An arginine on a helix, with a histidine one turn away and a β-sheet alongside, marks the binding site on this DUF4242 domain-containing protein from a Myxococcales bacterium. The binder is a nanobody, numbered sequentially rather than by an antibody scheme. All structures and effects described here are computed predictions, plausible but untested.

Target: MVVFEVYLTPGANPEELFTRETLEETRAKVMTLEEAERSGLSGFKPTEHPGELRLVMCDDREARFVHMRLEGSGIVSSFRGHEVDAELR

Starting nanobody: EVQLQESGGGLVQAGGSLRLSCAASGSIEGYDILGWYRQAPGKQREVVAVIFKSGRKFYVDSVKGRFTISRDNAKNTVYLQMNSLKPEDTAVYYCNVNRWSSPNYSEWGKGTLVTVSS

Structure prediction before any mutation:
């Protein structure tokens, strides 16, 4: 699995990060830090404003596609990717 | 920051083997994911195999057990060993490198053609 730490631009709507079609095709999950912790994903600490942080989890197959979407997004101020061994429940 | 050049493509009979090389113009140690992708005529580019910075590997189901990705950091090169080739493996094969930390970076090679005849 891969997790991206994604900081949104201030005032951005998180639902605009991916289309519903893209989420269905990739099975990527977009979570707040709180949602991720409830799902068993831990060890992420905000380095910027926590309310703007989203964790995007995807399968290894989709990692390059998700990276491309984040890099091309007009509502992403910065992001960083991590390999994770845990599967999300 | 780097240029990538693939080599090792060509014409091979079904059941044969090829080894692809992706030579980088600089160090590959700083990249989080390096991989091979392919594009068959009339199809979209798809993942074949990737190797993560940790050494962990991923293969698409259609190539598992037949293809092996590897890297040589001293030579700044990524390899794809392709065994038991099938006509459906016919495609242009592309190398890609990604860095997920700041600054983010992604670069593609020019591609190498693999043709598998039946």

Each variant modifies the current lead, initially the starting nanobody, and is compared with it.

## Variant 1

Problem: Is F52L/S54G/N104R predicted to harm or help the complex?

Solution: Harm it greatly; the lead stays. In the lead's CDR2, F52 rests against target V2, D60 and E83, and S54 hydrogen-bonds to E83. In CDR3, N104 meets target F79. Glycine removes a bonding hydroxyl, a possible cost, but no reliable pose emerges to confirm it.

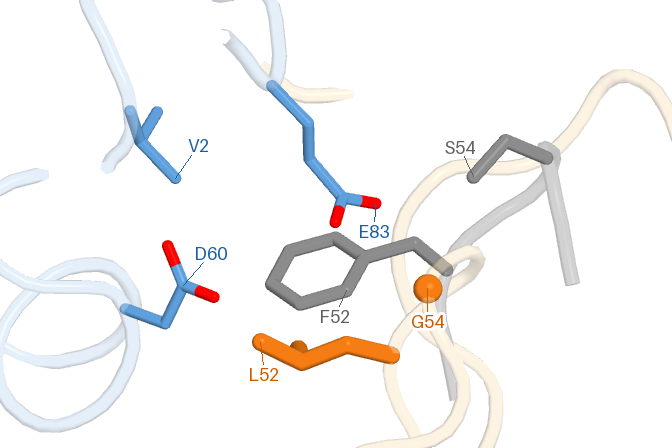
F52L and S54G beside target V2, D60 and E83, with old side chains gray, new ones orange and target residues blue. These views use one predicted model apiece and draw its polar contacts as dashes; only those that persist from model to model count as bonds in the text.

## Variant 2

Problem: Summarise the predicted binding consequence of D32L/F58W/R99V.

Solution: Sharply reduced binding, with no dependable pose. D32 in CDR1 has no steady contact, and R99 only grazes target H67. F58 lies against target D60 and R61, where tryptophan may be too bulky.

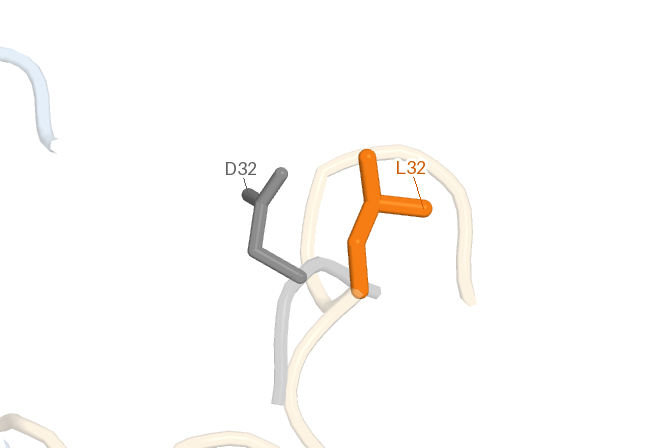
D32L laid onto the earlier pose, with no target residue close enough to draw.

## Variant 3

Problem: In what direction, if any, is K53R/Y105P expected to move binding?

Solution: Upward, and this becomes the lead. Position 53 still only brushes target E83, while 105 shifts its light touch from target H67 to R64. Elsewhere, framework Y37 and V47 gain packing on target F65 and R61, and R99 gains a backbone hydrogen bond to H67. The N98 bond to H67 and N104 packing on target F79 disappear. Proline may reshape CDR3, though neither replacement is tested alone.

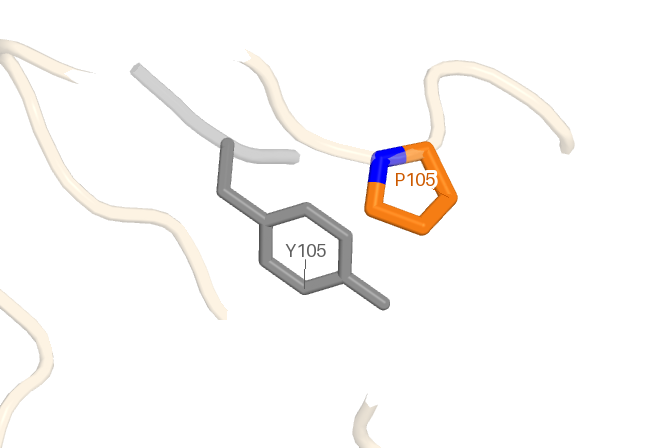
Y105P, with the old binder laid onto the new pose and no target residue close enough to draw.

## Variant 4

Problem: Does the model find I33V/R56K/N98D harmful or helpful?

Solution: Very harmful; the binding pose becomes uncertain. I33 barely reaches the target, but R56 forms salt bridges with target D60 and E83, which lysine may span less well. N98 hydrogen-bonds to target R64 and packs against H67; aspartate adds charge and loses the amide donor.

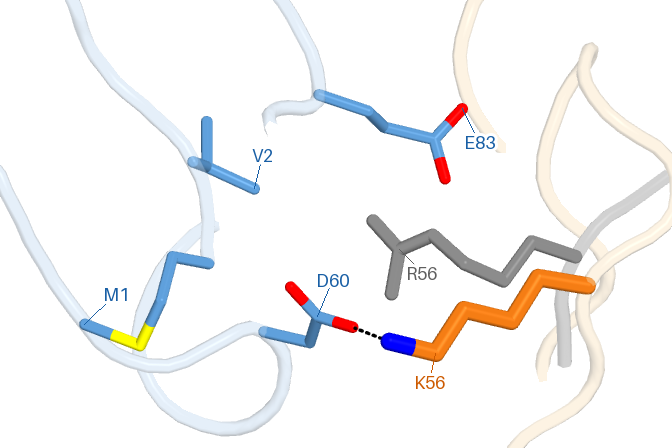
R56K near target M1, V2, D60 and E83.

## Variant 5

Problem: What does R99G/S106G do to predicted binding?

Solution: It greatly reduces it, leaving no credible pose. R99 bonds to target H67 through its backbone, and S106 only skims target R64. Glycine retains the backbone groups, so a looser CDR3 may be the cause.

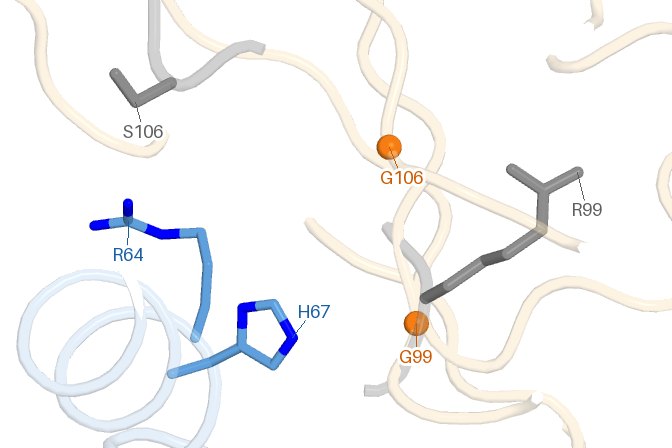
R99G and S106G near target R64 and H67.

## Variant 6

Problem: Which way, if any, does R53K/S101N/N104K move modelled binding?

Solution: Far downward. Position 53 still grazes target E83. N101 packs on target R80, where serine only brushed F79. Despite its complementary charge, K104 loses asparagine's hydrogen bond to target E71, which may contribute.

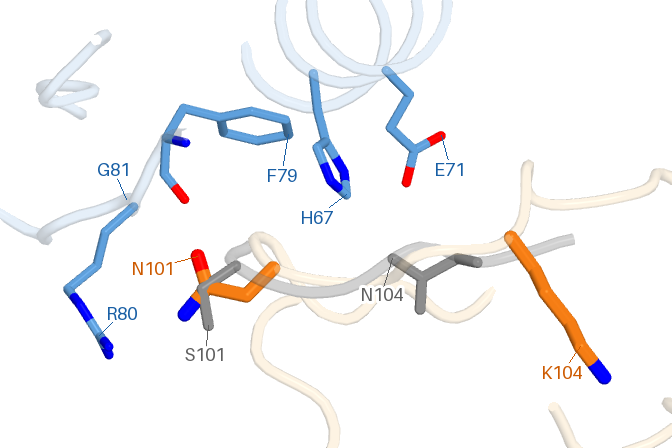
S101N and N104K with target H67, E71, F79, R80 and G81.

## Variant 7

Problem: Is F52M/N96V/S101G/N104R likely to harm or help the complex?

Solution: Harm it severely, with no trustworthy pose. Methionine replaces the ring against target V2, D60 and E83, and glycine removes a barely engaged serine. Valine cannot reproduce the N96 side chain's hydrogen bonding to target R64, and arginine may disrupt the N104 bond to target E71. The causes cannot be separated.

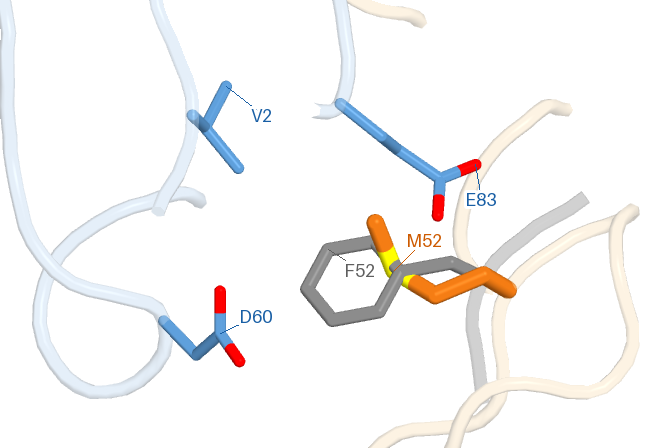
F52M laid onto the earlier pose, near target V2, D60 and E83.

## Variant 8

Problem: Summarise the expected binding consequence of I33D/S54V.

Solution: Much weaker binding, without a settled pose. Aspartate puts charge where I33 lightly touches target A63 and R64, perhaps disturbing the nanobody's own packing. Valine lacks the hydroxyl that S54 offers target E83.

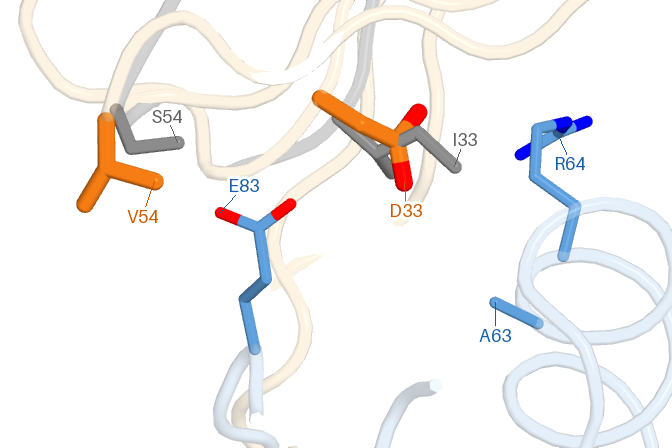
S54V and I33D with target A63, R64 and E83.

## Variant 9

Problem: In what direction, if any, would F52S/R99K/N104K move predicted binding?

Solution: Steeply downward; no convincing pose remains. Serine probably cannot cover target D60 and E83 as F52 does. Lysine keeps the charge at 99, whose backbone bonds to target H67, but at 104 it again replaces a partner of target E71.

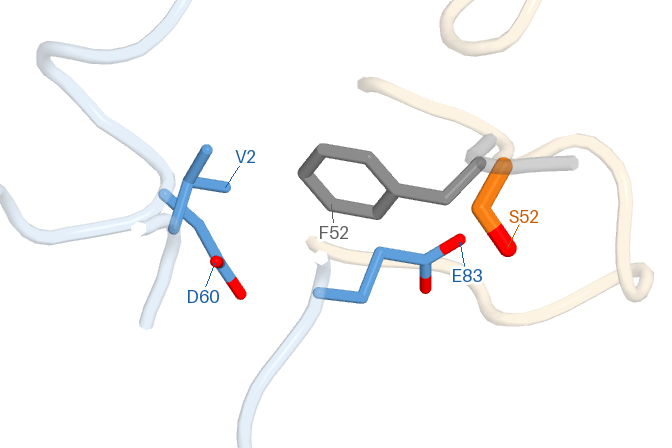
F52S laid onto the earlier pose, near target V2, D60 and E83.

## Variant 10

Problem: Is S54Y/N98E/W100I harmful or helpful in the model?

Solution: Strongly harmful, and the pose is unresolved. W100 lies across target V2, F4, H67 and G81, a surface isoleucine is probably too small to fill. The small polar side chains serving target E83 (S54) and R64 (N98) also go.

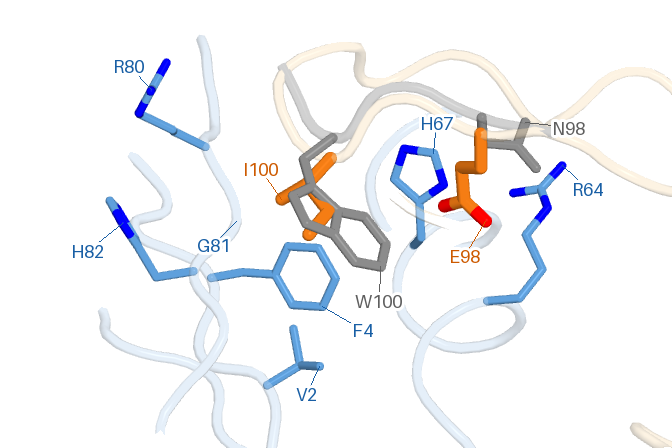
W100I and N98E laid onto the earlier pose, with target V2, F4, R64, H67, R80, G81 and H82.

## Variant 11

Problem: What is the predicted binding consequence of F58Y/N104Y?

Solution: Reduced binding. Y58 packs on target D60 and R61 as phenylalanine does, while Y104 loses the hydrogen bond to target E71. That loss may outweigh the new W100 packing on target H82 and E83.

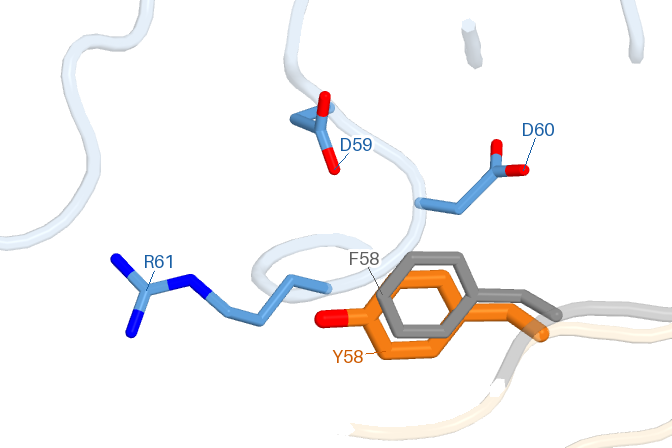
F58Y beside target D59, D60 and R61.

## Variant 12

Problem: Which way, if any, should F52L/F58N/S106D move computed binding?

Solution: Upward, giving a new lead. L52 releases target V2 but retains D60 and E83. N58 keeps its packing on target D60 and R61 and adds a hydrogen bond to D60, which phenylalanine's ring cannot make. D106 packs on target M68, whereas serine only skimmed R64.

V50 also settles against D60 and R61, and the R53 backbone bonds to E83, although R56 loses its salt bridge there. Smaller CDR2 side chains may permit a closer fit. Evidently F52L, also in variant 1, is tolerable in this combination.

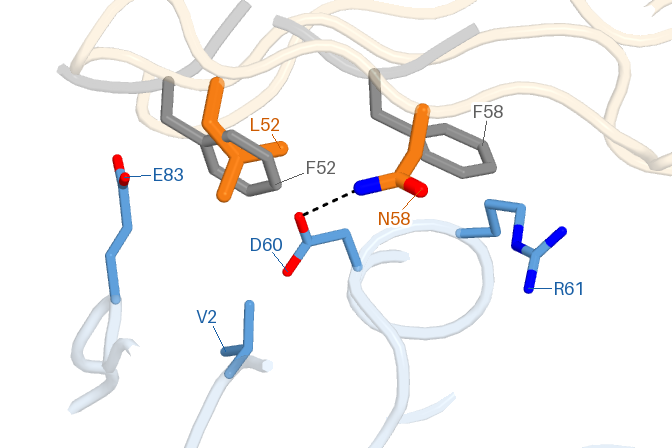
F52L and F58N with target V2, D60, R61 and E83.

## Variant 13

Problem: Is S54N/P103N predicted to harm or help the complex?

Solution: Harm it. N54 keeps the backbone bond to target E83 but loses serine's side-chain bond, and N96 loses its bond to target R64. These losses apparently outweigh new backbone bonds from N103, W100 and S102 to target E71, G81 and F79, respectively.

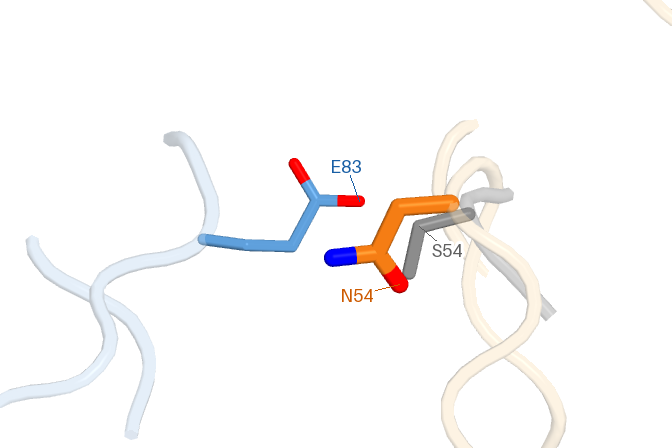
S54N beside target E83.

## Variant 14

Problem: Summarise the modelled binding consequence of S54N/N96K.

Solution: Greatly reduced binding, with no reliable pose. Besides altering the partner of target E83 again, this puts lysine where N96 bonds to and packs on target R64. Repulsion between like charges is a plausible cause.

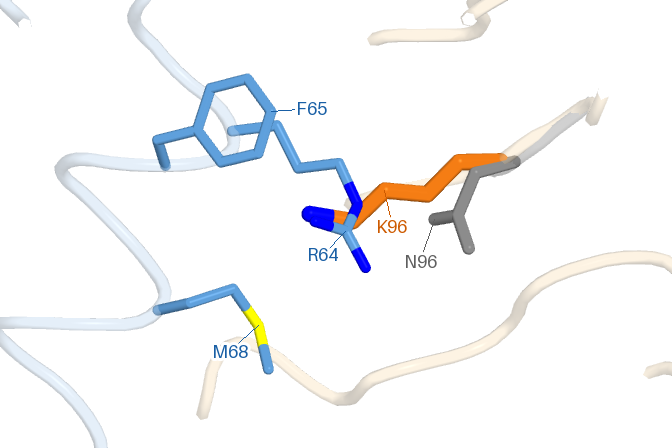
N96K laid onto the earlier pose, near target R64, F65 and M68.

## Variant 15

Problem: In what direction, if any, is S102V/N104L expected to move binding?

Solution: Neither way; the lead stays. Position 102 remains peripheral. In this lead, 104 bonds to target E71 through its backbone, which leucine preserves while packing on target H67. W100 gains target A63 but loses V2 and H82, and N96 loses its bond to target R64. The changes seem to cancel.

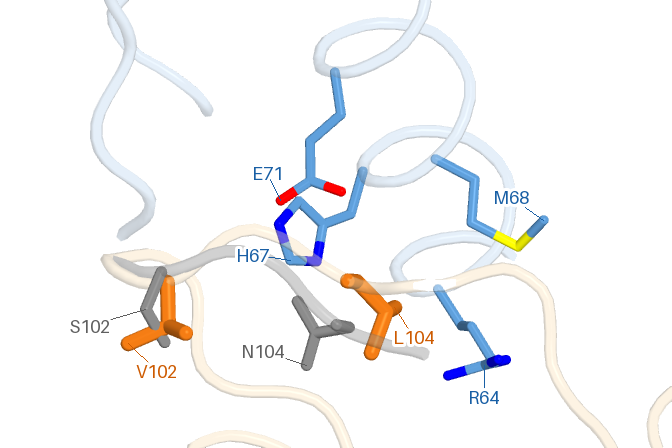
N104L and S102V with target R64, H67, M68 and E71.

## Variant 16

Problem: Does the model find S54F/D106G harmful or helpful?

Solution: Harmful. F54 gives up serine's hydrogen bonds to target E83, G106 loses contact with target M68, and framework W108 stops packing on target R64. The restored salt bridge from R56 to E83 apparently cannot compensate.

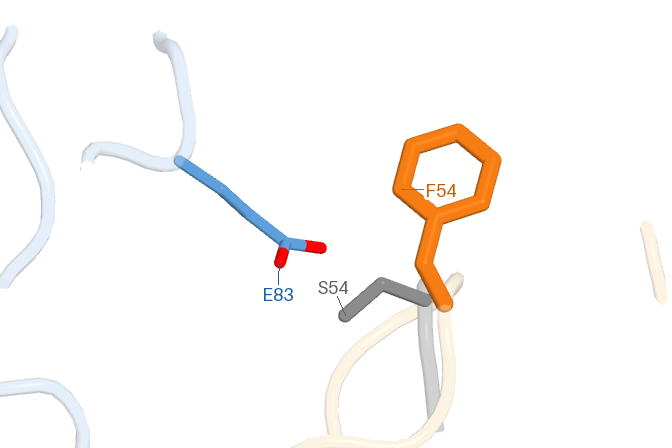
S54F beside target E83.

## Variant 17

Problem: What does G30R/I33L/R99S/P103K do to predicted binding?

Solution: It enhances it, and the variant becomes the lead. Position 30 still makes no steady contact. L33 packs on target R64, which isoleucine barely reached, and S99 preserves the backbone bond to target H67. Replacing proline frees a backbone NH, and K103 gains a backbone bond to target E71.

W100 adds packing on target A63, and W100 and S102 pair with the backbone of target G81 and F79, while N96 loses its bond to R64. Similar CDR3 changes appear in variant 13, suggesting that removing P103 permits them but does not guarantee improvement.

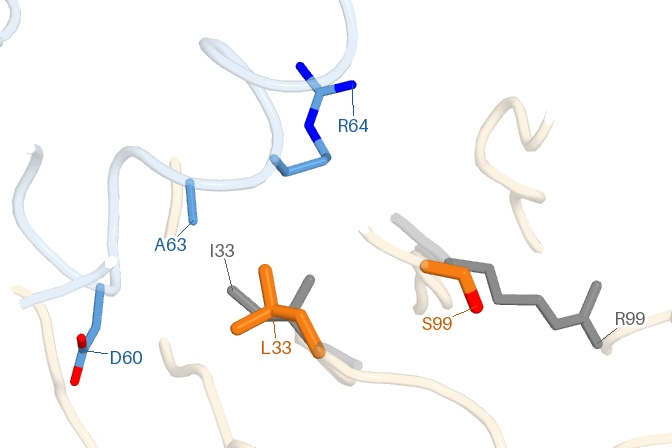
I33L and R99S with target D60, A63 and R64.

## What the target wants

The best design combines variants 3, 12 and 17. It has a confidently modelled interface and is predicted to bind far better than the start.

Final nanobody: EVQLQESGGGLVQAGGSLRLSCAASGSIERYDLLGWYRQAPGKQREVVAVILRSGRKNYVDSVKGRFTISRDNAKNTVYLQMNSLKPEDTAVYYCNVNSWSSKNPDEWGKGTLVTVSS

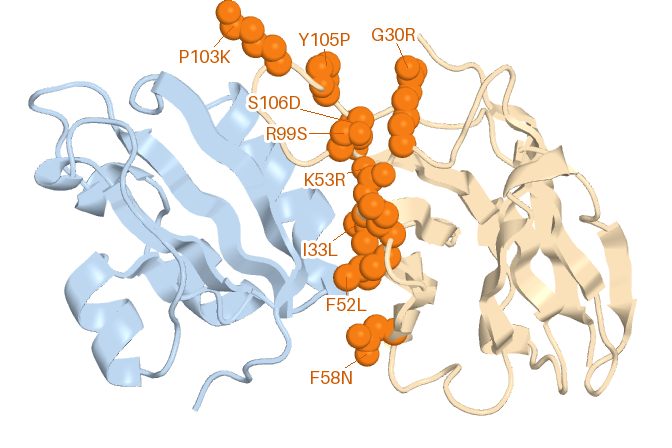
The final complex, with the target pale blue, the binder pale orange and side chains that differ from the start as orange spheres.

Because replacements come in groups, individual preferences are inferences. The predictions favor surrounding target R64 with binder L33, Y37, N96, N98 and W108, plus an acidic D106 for a salt bridge. They favor a large aromatic, W100, between the target's helix and sheet, and a CDR3 backbone able to bond with target H67, E71, F79 and G81.

At the acidic patch of target D60, E83 and D85, the preferred binder residues are a hydrophobic L52, a small hydroxyl-bearing S54, a positive R56 and a polar N58. Binder D61 pairs with target R61.

The predictions argue against replacing S54, shrinking W100, putting lysine at 96 or acids at 98, and introducing glycines into CDR3. Position 104 tolerates leucine, but every variant with lysine, arginine or tyrosine there fares worse.